The target was a DUF427 domain-containing protein, or possibly one domain of it. Its binding site spanned strands and adjoining loops, and mixed aromatic side chains with polar and charged ones.

Target sequence: MQAQWNGKVIASSNNIVMVDGNAYFPLEDLDQVYFEPSSHTTECGWKGTASYYNINVDGKVNENAAWFYANPKEAAKQIKGRVAFWKGVVVN

Starting antibody Fv: VH: QVQLVQSGAEVKKPGSSVKVSCKASGGTFIHSYISWVRQAPGQGLEYLGEVFPYYGTTNYNKKFKGRVTITADKSTSTAYMELSSLRSEDTAVYYCARSMPGGPIDDGGLAYWGQGTMVTVSS VL: DVVMTQSPLSLPVTLGQPASISCRSSQSLLDSNGFTDLNWFQQRPGQSPRRLIYKASFRDSGVPDRFSGSGSGTDFTLKISRVEAEDVGVYYCMQSLEPPFTFGQGTKLEIK

Here is the predicted structure of the unmutated complex.
């Protein structure tokens, strides 16, 4: 399974965890050159606090387009530290 | 696809109880809030409460003064709403509805609705 | 409890013309994530409600793009850019910020 943004494959993995239609990639399967830390966080009632990355491909920035749970709640423990994508990132 | 199928219509006497079931298929049952909403004939919508099946935690509309009990059975992917001490004003269609679990933000719930269960309370 | 007030309660509209429904909350619906917890539902005659809009402006999958939601704070609007015959029904706003979740009174949309 691959994630793509702005014409680049930014993650590729055969070790995906699927939760509620989202593919969660191991952190080591991200191409780190495209990812920048974000200070943005959000709360999900059952997964916990999400942290975010910005995705930067050739100077085009997709802010907060990747999320992960460093310390998820029990119901979401299988996705701890894994990264999922939204905001126009194509996953297939 | 997400589907919610409710139990059939009920006719009840005042003072009795009713228990309506809501069987979910498609999507992830245990990660969805299951909410209950009713609609009296010709009237608007009224929230009763909800359950989160993984934890079994609930929120209730205190207007019902503890007459509502909402539960979930993870093994059958079925939620239940029980309304006790029935009155004629409890005559309504009772709907279950579920959240659309997905991205990092909760969707606020009630994305998918069951077909409704008519409960008639008459003496 | 948060009180939700809709206007108008009855909305006759000519086919192909725009329609606008207002909803007001008794308090701000801004949540801790920075989203506005306002939802819009459509109930066609004889059917279960269907969610159209969540988080004030996000359209659910399969909802035609002629439906749009807007607003923030306490004042919200559902717009239909070109009313079609299938749009007949009752429209409800609902706040999902604080339990118990509460609905507006409903707006009955009819073709005149």
């Amino acid at each position: 399974m691959q994630a793509q943004w702005n014409g680049k494959v930014i993650a590729s993995s055969n070790n995906i965890v699927m939760v509620d239609g989202n593919a969660y990639f191991p952190l080591e399967d991200l191409d780190q050159v495209y990812f920048e830390p974000s200070s943005h966080t959000t709360e999900c009632g059952w997964k916990g606090t999400a942290s975010y990355y910005n995705i930067n491909v050739d100077g085009k920035v997709n802010e907060n387009a990747a999320w992960f749970y460093a310390n998820p709640k029990e119901a979401a423990k299988q996705i701890k530290g894994r990264v999922a994508f939204w905001k126009g990132v194509v996953v297939n | 696809q997400v589907q919610l199928v409710q139990s059939g219509a009920e006719v009840k006497k005042p003072g009795s109880s009713v228990k309506v079931s809501c069987k979910a298929s498609g999507g992830t049952f245990i990660h969805s809030y299951i909410s209950w909403v009713r609609q009296a004939p010709g009237q608007g919508l009224e929230y009763l409460g909800e359950v989160f099946p993984y934890y079994g935690t609930t929120n209730y509309n205190k207007k019902f003064k503890g007459r509502v009990t909402i539960t979930a059975d993870k093994s059958t992917s079925t939620a239940y709403m029980e309304l006790s001490s029935l009155r004629s004003e409890d005559t309504a269609v009772y709907y279950c509805a579920r959240s659309m679990p997905g991205g990092p933000i909760d969707d606020g719930g009630l994305a998918y609705w069951g077909q409704g269960t008519m409960v008639t309370v008459s003496s | 409890d948060v009180v939700m007030t809709q206007s108008p309660l009855s909305l006759p509209v000519t086919l192909g013309q725009p329609a606008s429904i207002s909803c007001r909350s008794s308090q701000s619906l801004l949540d801790s994530n920075g989203f506005t917890d306002l939802n819009w539902f459509q109930q066609r005659p004889g059917q279960s409600p269907r969610r159209l809009i969540y988080k004030a402006s996000f359209r659910d999958s399969g909802v035609p793009d002629r439906f749009s939601g807007s607003g923030s704070g306490t004042d919200f609007t559902l717009k239909i850019s070109r009313v079609e015959a299938e749009d007949v029904g009752v429209y409800y706003c609902m706040q999902s910020l604080e339990p118990p979740f509460t609905f507006g009174q409903g707006t009955k949309l009819e073709i005149k």

All structures and binding outcomes were computed rather than measured. Numbering ran sequentially along each chain, not by an antibody scheme. Antibody residues are marked heavy or light, and unmarked residues belong to the target.

## Mutant 1

Light p.Asn33Asp altered a CDR-L1 residue that lay against Thr42 and Glu43 and hydrogen-bonded to the Glu43 backbone. The mutation severely compromised predicted affinity, and no reliable pose emerged. Aspartate probably removed a hydrogen-bond donor while placing negative charge beside Glu43.

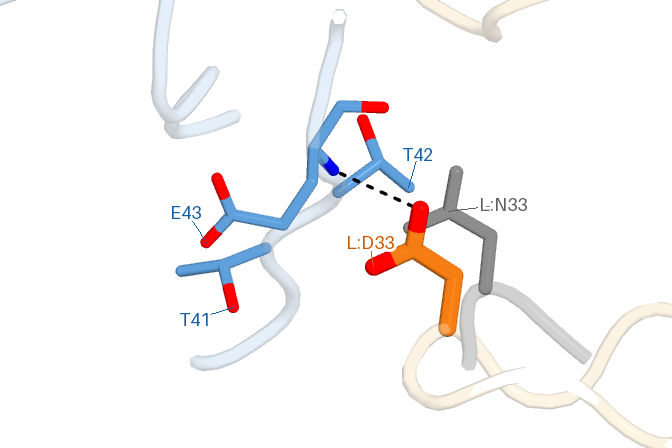
Light p.Asn33Asp near Thr42 and Glu43, with the old side chain gray, the new one orange and target residues blue. Throughout, dashed lines are the polar contacts of just the one model drawn; only those that persist from model to model count as bonds in the text.

## Mutant 2

Heavy p.His31Tyr, p.Tyr55Ser and p.Ile105Tyr accompanied light p.Asn33Asp. Heavy His31 had contacted Asp20 and Trp46, heavy Tyr55 had met Ala75, and heavy Ile105 had touched Thr42 and Trp86. Predicted affinity stood far below that of the starting design. The binding mode was uncertain, and the light mutation, harmful alone, could have sufficed to explain the loss.

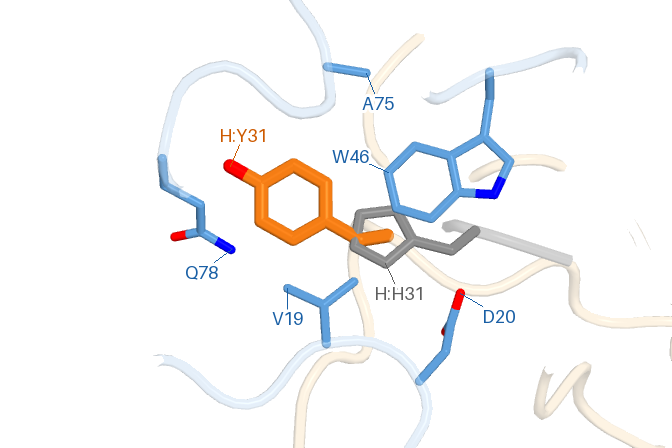
Heavy p.His31Tyr near Val19, Asp20, Trp46 and Gln78.

## Mutant 3

Heavy p.His31Trp and p.Pro101Asn replaced neighbours of Asp20, heavy p.Pro104Tyr a ring nestled among Tyr52, Trp67 and Trp86, and heavy p.Asp106Glu a contact with Cys44 and Gly45. Benchmarked against the starting design, the variant ranked far lower for predicted binding. No dependable pose was found. The larger side chains may have crowded the interface, but none was tested separately.

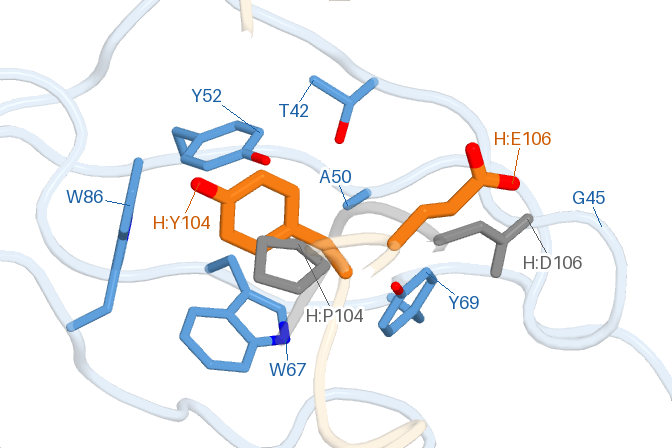
Heavy p.Pro104Tyr and p.Asp106Glu near Gly45, Tyr52, Trp67 and Trp86.

## Mutant 4

Heavy p.Tyr55Phe, p.Gly102Lys, p.Gly103Met and p.Asp106Gln changed residues hydrogen-bonded to Ala75, Asn22, Lys47 and Gly45, respectively. The modelled complex seemed more loosely bound than the starting one.

The pose shifted and those bonds vanished, as did the bonds from heavy Thr28 and heavy His31 to Asp20. Heavy Lys102 now bonded to the Gly21 backbone, heavy Met103 met Trp86 and heavy Gln106 met Trp46. These and other new contacts apparently fell short of compensating.

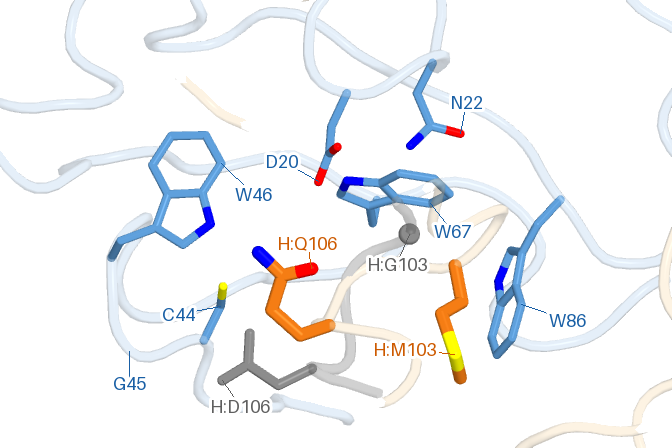
Heavy p.Asp106Gln and p.Gly103Met near Gly45, Trp46 and Trp86.

## Mutant 5

Heavy p.Phe52Trp enlarged a side chain resting on Trp46, and heavy p.Pro104Tyr enlarged the one among Tyr52, Trp67 and Trp86. In the model, the pair appeared to leave the antibody much worse at binding. Without a credible pose, overfilling of these aromatic surfaces remained only a plausible explanation.

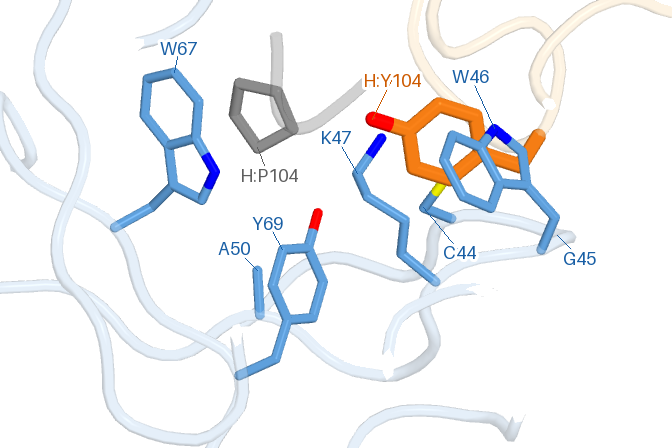
Heavy p.Pro104Tyr, overlaid on the earlier pose, near Ala50, Trp67 and Tyr69.

## Mutant 6

Heavy p.His31Tyr alone replaced the CDR-H1 histidine that hydrogen-bonded to Asp20 and touched Trp46. The mutation boosted predicted affinity and was carried forward.

Tyrosine lay against Val19, Asp20 and Trp46 and hydrogen-bonded to Gln78, while heavy Tyr55 gained contact with Glu74. The larger ring and its hydroxyl probably outweighed the loss of hydrogen bonds from heavy positions 28 and 31 to Asp20.

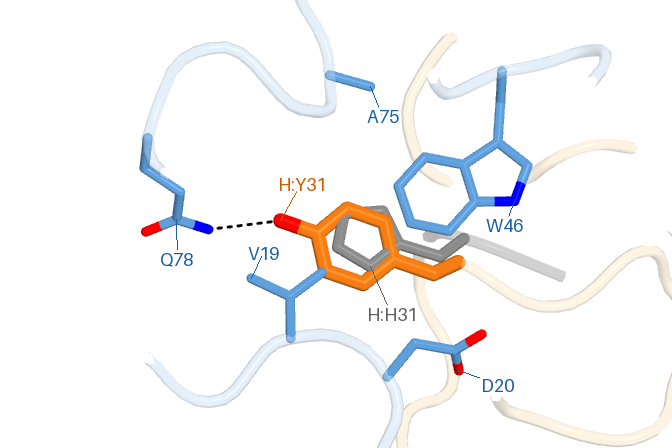
Heavy p.His31Tyr among Val19, Asp20, Trp46, Ala75 and Gln78.

## Mutant 7

Heavy p.Gly103Asn added a side chain where the CDR-H3 backbone bonded to Asn22 and Lys47. Predicted affinity stood far below that of the best design so far, with no reliable pose. Glycine may have permitted a backbone shape or close approach that other residues could not readily match.

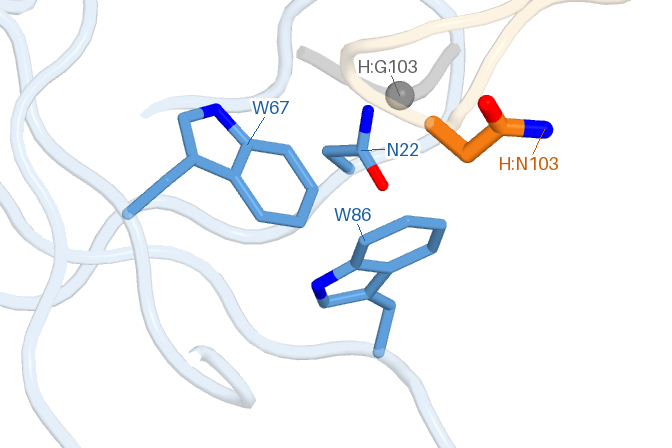
Heavy p.Gly103Asn near Asn22, Trp67 and Trp86.

## Mutant 8

Heavy p.Tyr31Ile removed the ring touching Val19, Asp20, Trp46 and Gln78, while light p.Phe101Tyr changed a CDR-L3 residue without persistent target contact. Against the best design so far, the variant ranked far lower for predicted binding.

Heavy Ile31 retained only Trp46, and light Tyr101 gained no stable contact. The shorter reach of isoleucine was a likely cause, although the mutations were not separated.

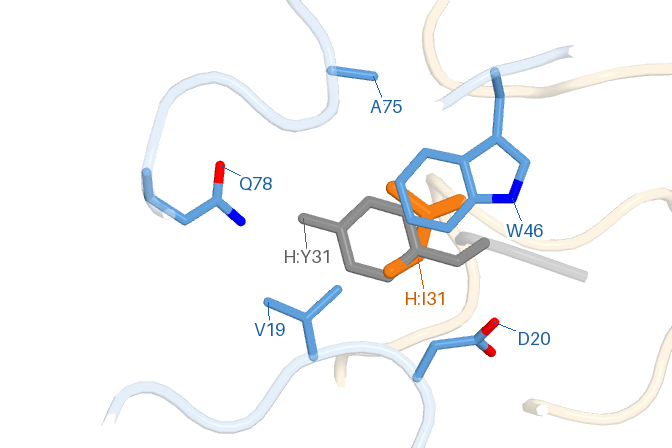
Heavy p.Tyr31Ile near Val19, Asp20, Trp46 and Gln78.

## Mutant 9

Heavy p.Pro101Asp replaced a CDR-H3 proline resting on Asp20 and was paired with light p.Phe101Tyr. The modelled complex seemed more tightly bound, and both mutations were kept.

Heavy Asp101 formed a salt bridge with Lys47, side-chain hydrogen bonds to Asn22 and Tyr24, and backbone bonds to Asp20 and Asn22. Nearby, heavy Arg98 formed a salt bridge with Asp20, heavy Met100 settled against that residue, and the heavy Gly103 backbone bonded to Tyr69. Aspartate offered both a carboxylate and the backbone NH that proline lacks, which plausibly explained the gain. Light Tyr101 made no lasting contact, but an indirect contribution was not excluded.

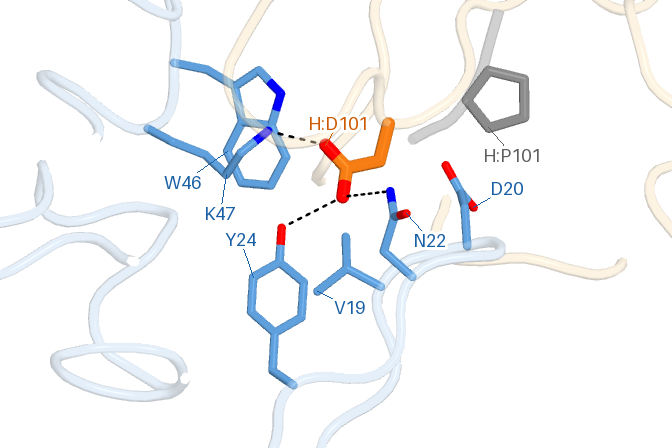
Heavy p.Pro101Asp near Asp20, Asn22, Tyr24 and Lys47.

## Mutant 10

Heavy p.Gly103Glu and p.Pro104Leu altered the segment that bonded to Lys47 and Tyr69 and met the aromatic cluster of Tyr52, Trp67 and Trp86. Heavy p.Ile105Arg and light p.Asn33Arg replaced neighbours of Thr42. In the model, these changes appeared to leave the antibody far worse at binding. Its placement was unresolved, possibly because of added bulk and charge in a closely fitted region.

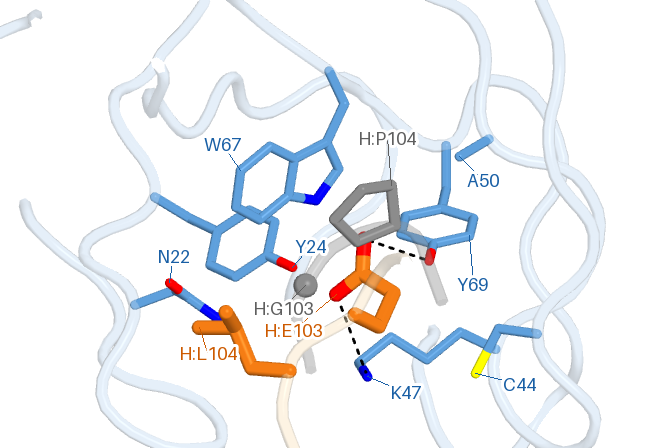
Heavy p.Gly103Glu and p.Pro104Leu near Lys47, Trp67 and Tyr69.

## Mutant 11

Heavy p.Gly103Arg replaced the glycine whose backbone bonded to Lys47 and Tyr69. The mutation greatly compromised predicted affinity.

The Lys47 bond survived, but the Tyr69 bond was lost. Heavy Arg98 and heavy Met100 disengaged from Asp20, and heavy Asp101 now sat close to that like charge. Accommodating arginine apparently distorted the surrounding polar network.

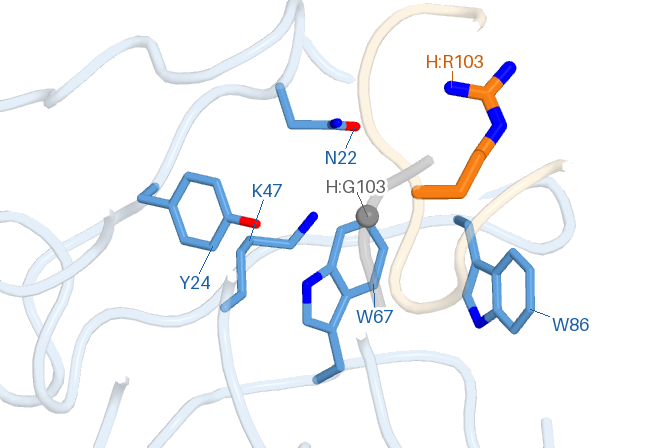
Heavy p.Gly103Arg near Asn22, Tyr24, Lys47 and Trp67.

## Mutant 12

Heavy p.Tyr31Asn removed a ring that by then touched Trp46 and Ala75, and heavy p.Tyr54Leu one against Glu74 and Ala75. They came with heavy p.Pro104Ile at the aromatic cluster and light p.Asn33Asp beside Glu43. Predicted affinity stood far below that of the best design so far. No trustworthy pose emerged, and the previously harmful light mutation obscured any effect of the others.

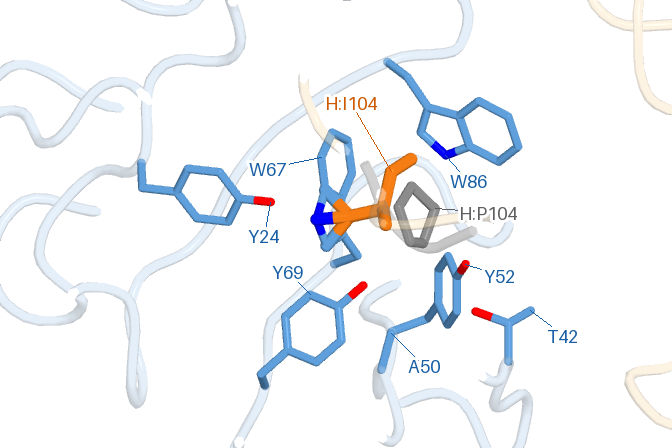
Heavy p.Pro104Ile near Thr42, Tyr52, Trp67 and Trp86.

## Mutant 13

Heavy p.Phe52Tyr, p.Met100Thr, p.Asp101Ser and p.Asp106Glu changed partners of Trp46, Asp20, Lys47 and Gly45, respectively. Benchmarked against the best design so far, the variant ranked far lower for predicted binding. Its pose was indeterminate. Serine could not have preserved the Lys47 salt bridge, which was one of several possible causes.

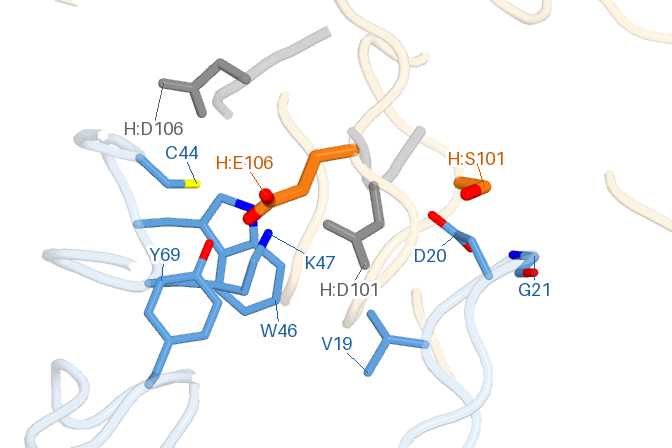
Heavy p.Asp106Glu and p.Asp101Ser, overlaid on the earlier pose, near Asp20, Cys44 and Lys47.

## Mutant 14

Heavy p.Tyr55Ser replaced a residue bonded to the Glu74 and Ala75 backbone, while heavy p.Met100Thr, p.Asp101Ser and p.Gly103Pro altered the network around Asp20, Asn22 and Lys47. The modelled complex seemed far more loosely bound and had no well-defined arrangement. Losing the carboxylate and constraining the loop with proline may both have contributed.

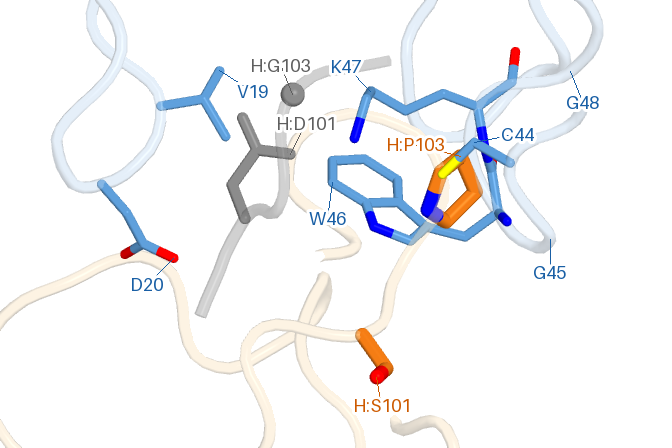
Heavy p.Asp101Ser and p.Gly103Pro, overlaid on the earlier pose, near Asp20, Trp46 and Lys47.

## Mutant 15

Heavy p.Asp101Gln neutralised the partner of Lys47, and heavy p.Pro104Leu replaced the ring in the aromatic cluster. In the model, the pair appeared to leave the antibody much worse at binding. No reliable pose was obtained, perhaps because the polar and hydrophobic anchors of CDR-H3 were disturbed together.

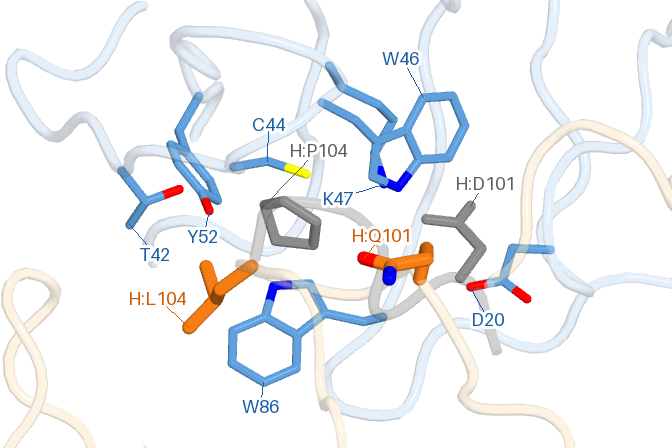
Heavy p.Asp101Gln and p.Pro104Leu near Asp20, Lys47, Tyr52 and Trp86.

## Mutant 16

Heavy p.Tyr31Ile alone replaced the ring lying against Trp46 and Ala75. The mutation essentially spared predicted affinity and was not adopted.

Isoleucine kept both contacts, and heavy Phe52 additionally reached Ala75. Unlike in mutant 8, the tyrosine being replaced no longer engaged Val19, Asp20 or Gln78, so there was probably less to lose.

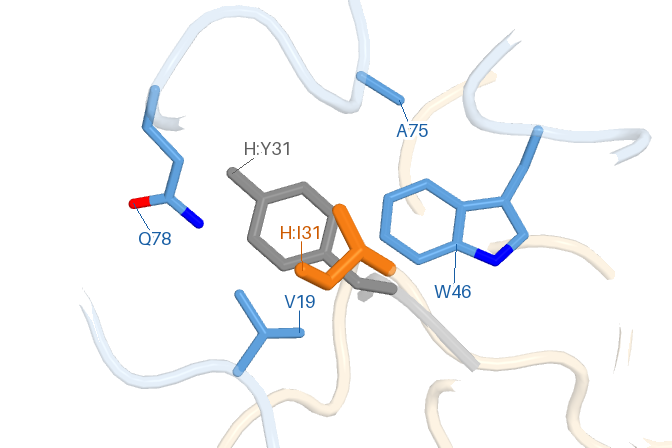
Heavy p.Tyr31Ile near Val19, Trp46, Ala75 and Gln78.

## Mutant 17

Heavy p.Tyr31Lys changed the neighbour of Trp46 and Ala75, heavy p.Ser99Asp a residue grazing Asp20, heavy p.Asp101His the Lys47 partner, and light p.Asn33Asp the Glu43 partner. Predicted affinity stood far below that of the best design so far.

Heavy Lys31 kept its packing and bonded to the Ala75 backbone, but heavy Asp99 made no stable contact. Heavy His101 only brushed Asp20, and light Asp33 retained only Thr42. The polar bonds lost at these last two positions probably contributed.

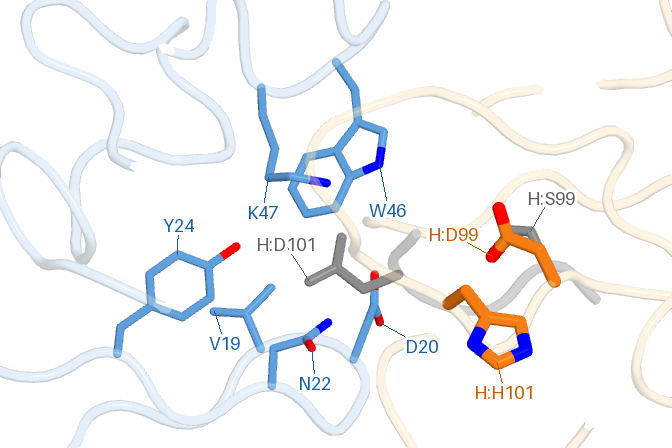
Heavy p.Asp101His and p.Ser99Asp near Asp20, Asn22, Tyr24 and Lys47.

## Mutant 18

Heavy p.Tyr31Ile and p.Tyr54Trp changed residues that shared Ala75 and touched Trp46 and Glu74, respectively. Heavy p.Gly56Asp and light p.Pro99Tyr changed positions without sustained target contact. Against the best design so far, the variant ranked higher for predicted binding, and all four mutations were kept.

Each mutated position had the same partners as before, or still had none. However, heavy Tyr33 now met Trp46, heavy Phe52 met Ala75, and heavy Tyr55 bonded to the Trp46 backbone. CDR-H1 and CDR-H2 may have settled more closely, but no single mutation could be credited.

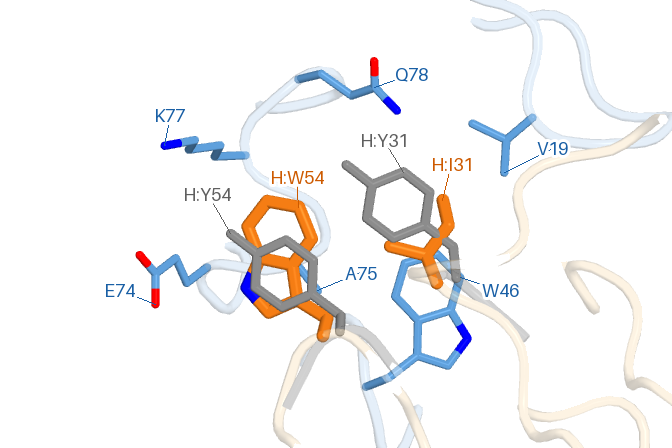
Heavy p.Tyr31Ile and p.Tyr54Trp near Trp46, Glu74 and Ala75.

## Final design and target preferences

Mutant 18 was the overall best, with a confidently modelled interface and far better predicted binding than the start. It differed from the start by heavy p.His31Ile, p.Tyr54Trp, p.Gly56Asp and p.Pro101Asp, and light p.Pro99Tyr and p.Phe101Tyr.

Final sequence: VH: QVQLVQSGAEVKKPGSSVKVSCKASGGTFIISYISWVRQAPGQGLEYLGEVFPWYDTTNYNKKFKGRVTITADKSTSTAYMELSSLRSEDTAVYYCARSMDGGPIDDGGLAYWGQGTMVTVSS VL: DVVMTQSPLSLPVTLGQPASISCRSSQSLLDSNGFTDLNWFQQRPGQSPRRLIYKASFRDSGVPDRFSGSGSGTDFTLKISRVEAEDVGVYYCMQSLEYPYTFGQGTKLEIK

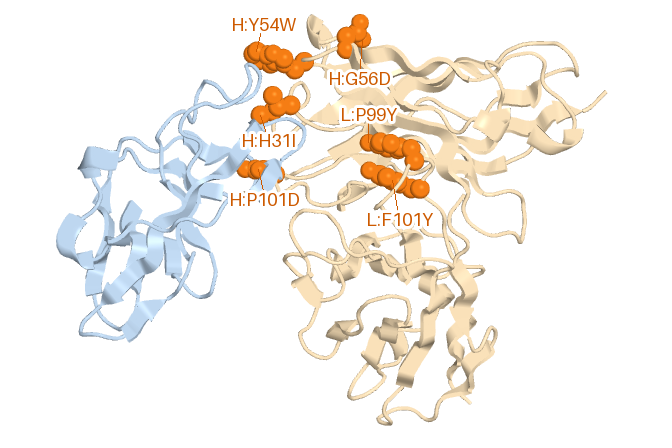
The final complex, with the target pale blue, the antibody pale orange and side chains differing from the start as orange spheres.

The predictions favored a CDR-H3 with a short carboxylate at heavy 101 facing Asn22, Tyr24 and Lys47, glycine at heavy 103, and compact proline at heavy 104 against Tyr52, Trp67 and Trp86. Heavy Arg98 and heavy Met100 engaged Asp20, while heavy Ile105 and heavy Asp106 covered Thr42, Cys44 and Gly45. Beside Glu43, a neutral amide was favored at light 33. Trp46 and Ala75 were best served by hydrophobic packing, from aromatics at heavy 33, 52, 54 and 55 and from tyrosine or, depending on its surroundings, isoleucine at heavy 31.

The predictions argued most directly against negative charge at light 33 and against adding a side chain at heavy 103. Replacing heavy Asp101, heavy Pro104 or heavy Asp106 also accompanied weaker predicted binding every time, although these changes were only examined in combination with others.